# Redesigning a minibinder against a DUF6843 protein

The starting design is a 74-residue minibinder that lays its first helix against a DUF6843 domain-containing protein from Bacillales. All structures and binding outcomes here are computer predictions, not measurements.

Target sequence: MGEELKKRFLTLSFTLFTLLGCASEETNDIYLIPEGYEGYIYAFYNVKGAPEVEKEGDYEVHNINNQGYFVTSTPDMDYGTVTDKYYYVDENGNRTKINKECVRVGGISGFEDDTDPTNKINIVSTYAEVIKKGCSQSFMSSGEGIHKDNSDAILGEVIEKYYKSKVRKLNQTSEM

Starting design: MKKMTFDERKIARLQGQLQRLMRDLEDLFDSSQVPDPDGGYELELTPKSIEEFYGIVKEMIQVMIKIYEIKEEM

Predicted complex (target, then binder):
Amino acid sequence: MGEELKKRFLTLSFTLFTLLGCASEETNDIYLIPEGYEGYIYAFYNVKGAPEVEKEGDYEVHNINNQGYFVTSTPDMDYGTVTDKYYYVDENGNRTKINKECVRVGGISGFEDDTDPTNKINIVSTYAEVIKKGCSQSFMSSGEGIHKDNSDAILGEVIEKYYKSKVRKLNQTSEM
Amino acid sequence: MKKMTFDERKIARLQGQLQRLMRDLEDLFDSSQVPDPDGGYELELTPKSIEEFYGIVKEMIQVMIKIYEIKEEM
């Protein structure tokens, strides 16, 4: 039956990965997503003028808006074992947990602009992709995603709102 | 306030994802154990749980590769 071999394989694999040396803290982030939303969600950190992240116990609460993003002045996200939880929230505030096979967890992006020393920008962001149909281990584990990633446009909207900076004016002289 | 670079943040997030995947793998095998009449446990995998195992390991490898790629560029 090979049960002893499988136990030894599990032990060896587990031992190899514990050598990565990370402290076993957990991220403990809750994402609240509008009912019916599908696609990418984004959290932007260290955004001047935005509110600090709210907490429910040990969990930081991320209220995703109808455009699929959350903005906070909190300087950075939490690091550690990724234990994030995702919920749909209906119009009455009822939460329904989203199955992990419906969520593809993303990485970190950053944006830094110090061309104006009086209005420096240093934003840290993370993302995930949420679907309602086709949930599977394959989706959850894929690196490619299904939806179009609009992160640059959304980041531009956040910068315009909170930093009052202008996009480069290369096209202002265009009559065409 | 932490003073991490963006590359250090990316690695920290990837390490956190790797740790979650290791927990998922452990949970998969724990949930695949069935009691043995002799008082022990036997690992019982189905085609579905084997595909889950493959998916988890594939993602772990991708995450490790991303970590090494970032470190090579630092």

Binder residues M4, R9 and A12 gather around target Y79, while F6 rests on target G110 and V124. The binder's R13 lies against target M77, V82, G107 and I108, and both R13 and Q17 hydrogen bond to the backbone of target G106. Binder G16 makes a backbone-to-backbone hydrogen bond with target V82. Salt bridges join binder R9, R13, R23 and D24 to target D76, D84, E26 and K100, respectively.

Each trial mutates the working design, the best so far, and is compared with it. Below, residues belong to the binder unless labelled as the target's.

## Trial 1: M4E, M22L, E42M, E52P

With these mutations, predicted binding holds about steady. P52 touches target Q137 and removes a negative charge near target E101, but E4 loses target Y79 and M42 loses target M1. Elsewhere, R13 gives up its salt bridge to target D84. Gains and losses may cancel, and the starting design is kept.

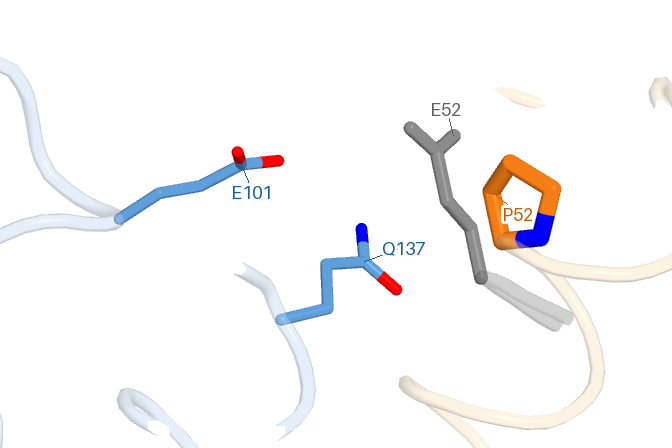
E52P beside target E101 and Q137, with the old side chain gray, the new one orange and target residues blue. Here and below, any dashes link polar atoms that lie close in one sampled model; the text follows the consensus of the predictions, so the two can differ.

## Trial 2: F6E, A12E, Q19Y, L43V

These mutations probably leave the binder holding the target far less tightly. No reliable pose emerges. Plausible causes include placing charges where F6 and A12 meet the target, and replacing Q19, which hydrogen bonds to target T81.

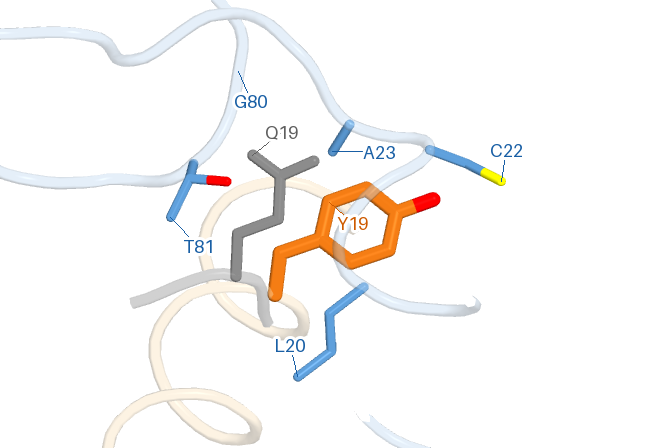
Q19Y with target L20, C22 and T81.

## Trial 3: R13K, Q19L, L43F

Carrying this set, the binder is predicted to attach less firmly. K13 keeps target G107 and I108 and bonds to target T126, but loses target M77, V82, D84 and G106. L19 still touches target T81 but no longer hydrogen bonds to it. Lost polar interactions at either position may be responsible.

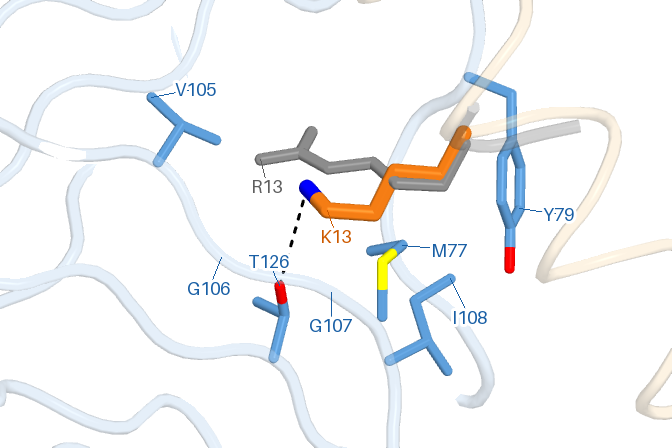
R13K with target M77, G106, I108 and T126.

## Trial 4: R13H, R23K, Y41E, E42M

These changes loosen the binder's modelled grip. H13 preserves much of arginine's packing and the bond to target G106, but not the salt bridge to target D84. K23 loses target E26 and T81 despite remaining positive, which suggests that charge alone does not replace arginine's reach.

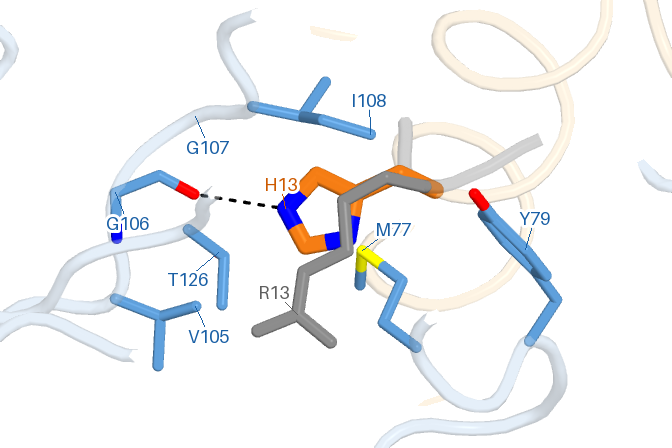
R13H with target M77, Y79, G106 and I108.

## Trial 5: Q17I, D36E, T46L

The result for this combination is that predicted binding improves. I17 trades a hydrogen bond with target G106 for packing against target V105. A nonpolar side chain may suit this spot because it covers valine without the cost of stripping water from an amide. E36 and L46 make no lasting target contact, though indirect effects remain possible. All three mutations enter the working design.

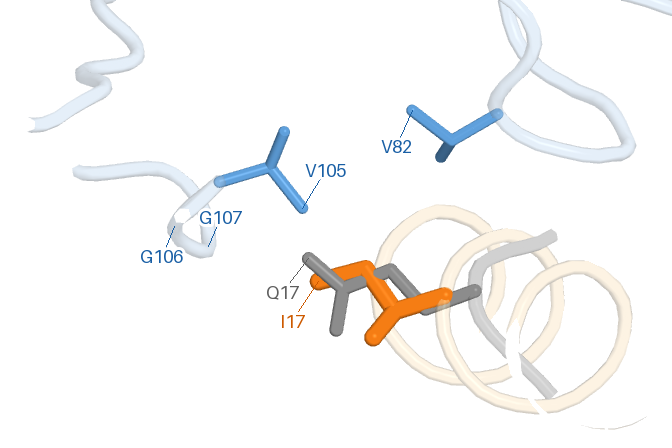
Q17I with target V82, V105 and G106.

## Trial 6: G16D, L25F, E52Q, I56F

This variant is expected to bind much less tightly, and it cannot be placed reliably on the target. G16D is a reasonable suspect: glycine lets the helix approach the backbone of target V82, where aspartate would add bulk and charge. The new phenylalanines could also interfere.

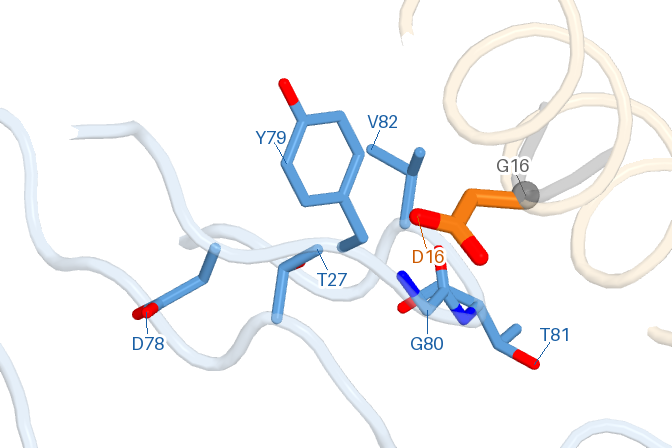
G16D, overlaid on the earlier design's pose, with target Y79, T81 and V82.

## Trial 7: A12I, R13S, E59Y

With these substitutions, the binder is predicted to attach far less firmly. Its pose is uncertain, so only the old contacts offer clues. Serine seems too short to span arginine's site, isoleucine may crowd target Y79, and tyrosine may disrupt the bond from position 59 to the backbone of target G143.

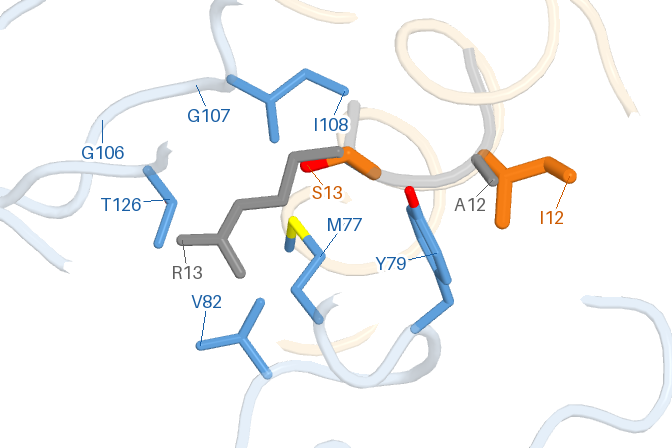
R13S and A12I with target M77, Y79 and I108.

## Trial 8: F6S, R20L, Q33M, E51N

The binder's computed grip is greatly loosened. In the working design, F6 lies across target I108, S109 and G110, and S6 loses all of this. L20 retains arginine's contacts with target V82 and V105, so the missing aromatic ring is the likeliest cause, although it is not tested alone.

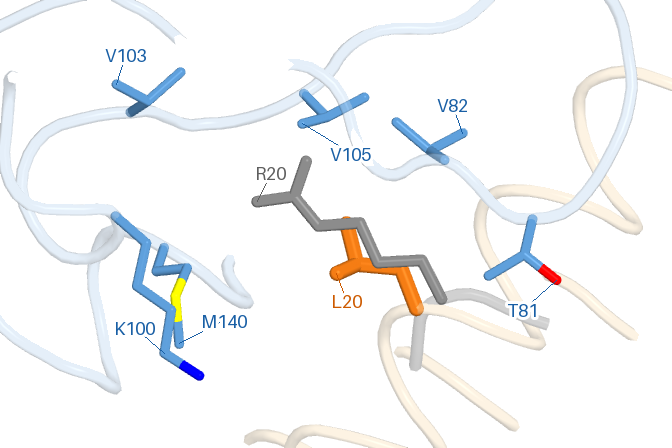
R20L with target V82 and V105.

## Trial 9: F6Y, F29L, E42Q, M60Q

Here, predicted binding stays about the same. Y6 loses target I108 but remains on target S109 and G110, hydrogen bonding to the latter's backbone. L29 exchanges target F9 for target K6 and L10, and Q60 reaches target F17. Position 6 appears to accept another aromatic ring, but the working design is unchanged.

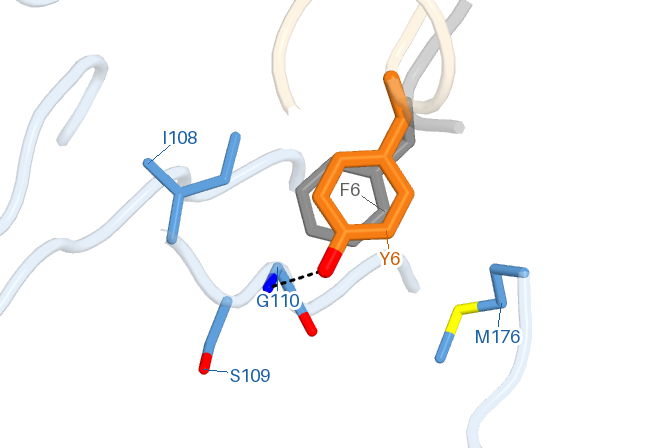
F6Y with target I108, S109 and G110.

## Trial 10: R9E, R13L, Y41K

These mutations are expected to leave the binder far more weakly bound, with no dependable pose. R9E puts a negative charge where arginine pairs with target D76, probably turning attraction into repulsion. Leucine at 13 also lacks a side-chain donor for the bond to target G106.

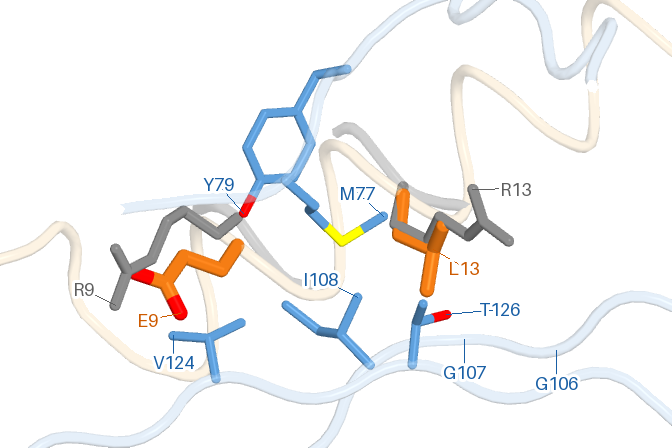
R13L and R9E, overlaid on the earlier design's pose, with target M77, Y79 and G106.

## Trial 11: R9V, E51K, E59P

Carrying these changes, the binder attaches much less firmly in the prediction, and its placement is unresolved. Valine cannot form a salt bridge with target D76. Proline may distort the second helix where E59 meets target S141 and G143.

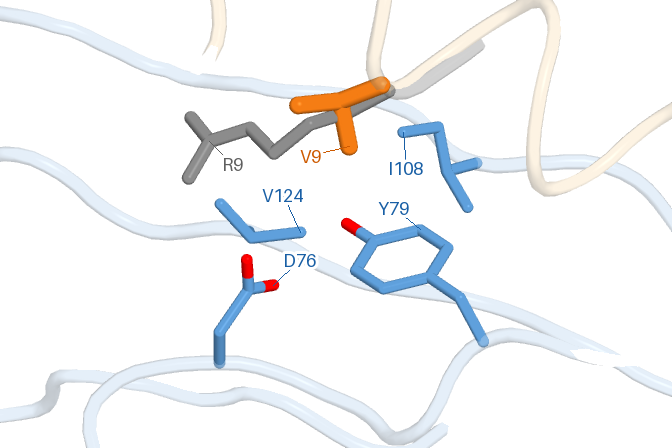
R9V, overlaid on the earlier design's pose, with target D76 and Y79.

## Trial 12: R9K, R13K, M64V

Altered in this way, the binder has a looser predicted grip. K9 maintains the salt bridge to target D76, whereas K13 keeps only target G107, losing target M77, Y79, G106 and I108. As in trial 3, lysine seems a poor substitute for arginine's broad, flat guanidinium group at 13.

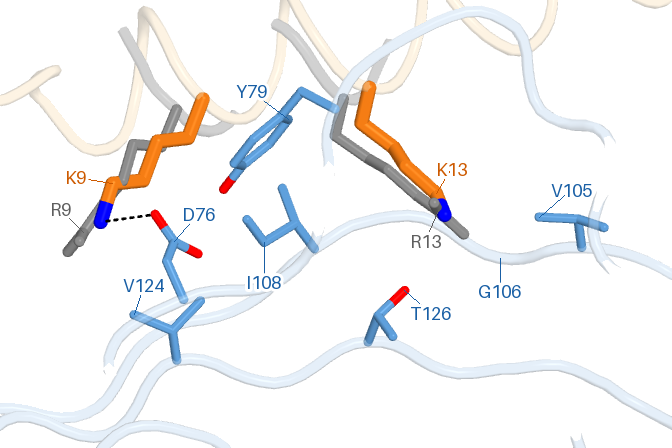
R13K and R9K with target D76, Y79, G106 and I108.

## Trial 13: F6Y, R13P, Q33M, F53N

For this set, predicted binding deteriorates sharply, and no trustworthy pose is found. Since F6Y is tolerated in trial 9, suspicion falls on P13, which removes arginine's contacts and may kink the main binding helix. F53 has no stable target contact, but replacing it could disturb the binder's fold.

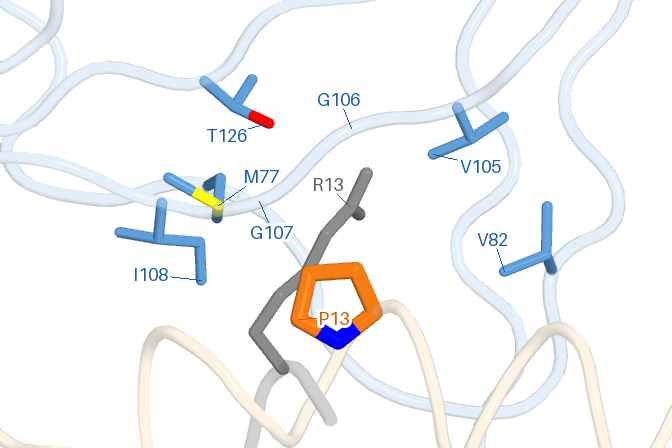
R13P with target M77, G106 and I108.

## Trial 14: R13Q, G55Y, M60W

This trio probably leaves the binder bound far less tightly. Yet Q13 retains arginine's partners, Y55 gains target Q137 and S138, and W60 gains target L20. The pose shifts, and E59 moves its hydrogen bond from target G143 to target S141. These contacts do not explain so large a decline.

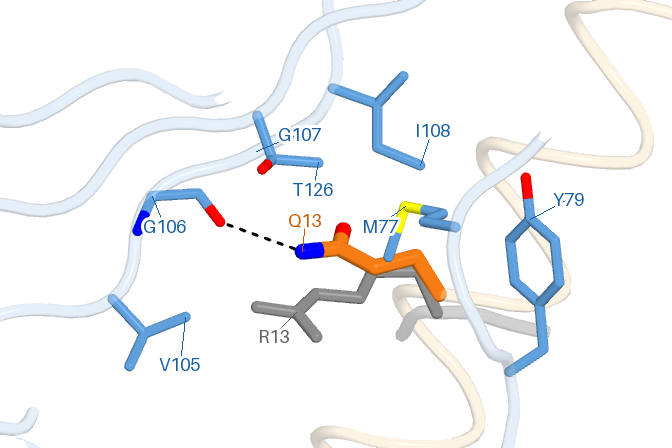
R13Q with target M77, Y79, G106 and I108.

## Trial 15: R13Y, L18M, E59L

With these mutations, the binder is expected to attach much less firmly. Y13 and L59 preserve their predecessors' packing but lose hydrogen bonds to the target backbone at G106 and G143, respectively. I56 also leaves target Q137. M18 settles against target L20, which apparently does not compensate.

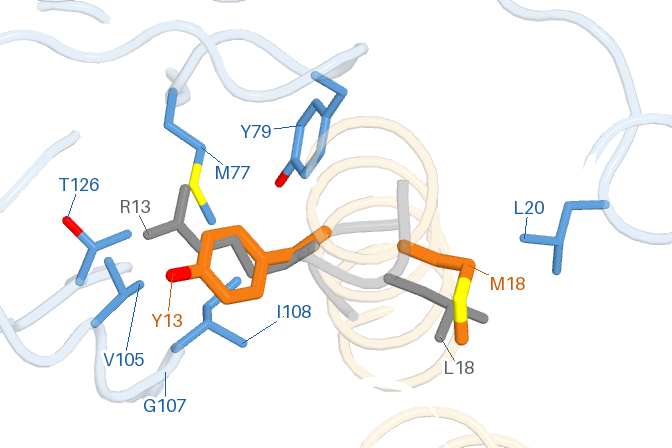
R13Y and L18M with target L20, M77, Y79 and I108.

## Trial 16: R20M, D24N, S49N, K71E

These changes tighten the binder's modelled grip. M20 covers target V82 and V105 as arginine does, but without bringing a charge to the nonpolar patch. N24 exchanges the salt bridge with target K100 for packing on target M140 and a hydrogen bond to target S141. The pose shifts, and R13 gains a hydrogen bond to target T126.

N49 and E71 form no persistent target contacts, so positions 20 and 24 are the likelier contributors, though neither is isolated. All four mutations join the working design.

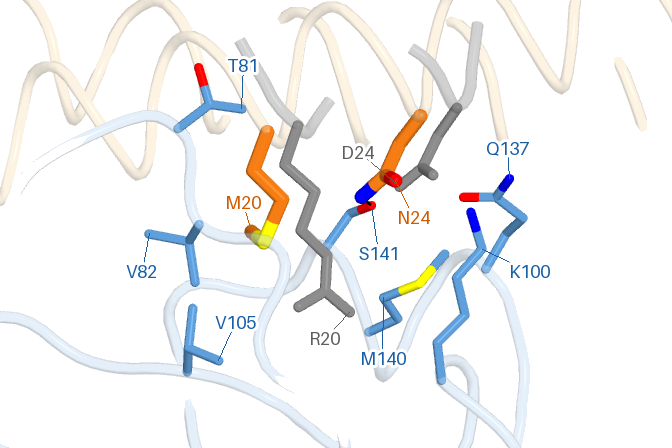
R20M and D24N with target V82, K100, V105, M140 and S141.

## Trial 17: R13Y, G16S, L21A, R23Q

The outcome here is that predicted binding falls steeply, with no reliable pose. Y13 may forfeit the bonds to target G106 and T126, and S16 may crowd target V82. A21 offers less surface to target S141, and Q23 cannot form the salt bridge to target E26.

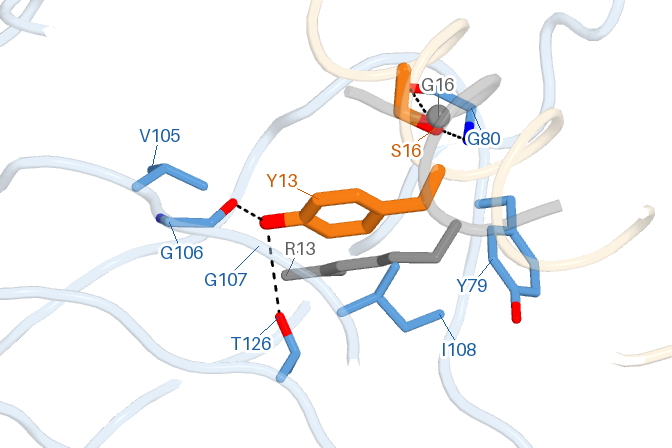
R13Y and G16S with target Y79, G106 and T126.

## The final design

The best design comes from trial 16 and carries Q17I, R20M, D24N, D36E, T46L, S49N and K71E. It is predicted to bind far better than the starting design, through a confidently modelled interface.

Final sequence: MKKMTFDERKIARLQGILQMLMRNLEDLFDSSQVPEPDGGYELELLPKNIEEFYGIVKEMIQVMIKIYEIEEEM

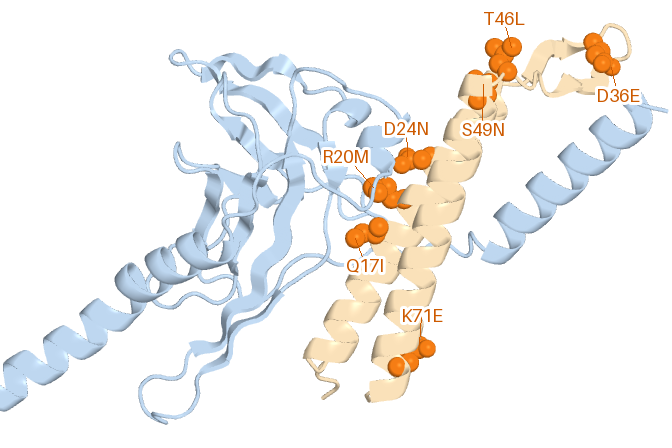
The final complex, with the target pale blue, the binder pale orange and side chains that differ from the start as orange spheres.

## What this target wants from a binder

The predictions favor a first helix that combines close packing with specific polar contacts. Because mutations come in groups, each positional preference is an inference.

Arginine is favored at 13, where it lies against target M77, Y79, G107 and I108 and bonds to target G106 and T126. Every variant replacing it fares worse. Around it, the predictions favor an aromatic ring at 6, small residues at 12 and 16, glutamine at 19 beside target T81, and arginines at 9 and 23 facing target D76 and E26.

The improved designs place nonpolar side chains at 17 and then 20, near target V82, V105 and G106, and a neutral amide at 24 beside target M140 and S141. On the second helix, glutamate at 59 supplies a bond to the backbone of target G143.

The predictions argue against acidic residues at 6, 9, 12 or 16, proline at 13 or 59, and giving up the hydrogen bonds at 13 and 59 for packing alone.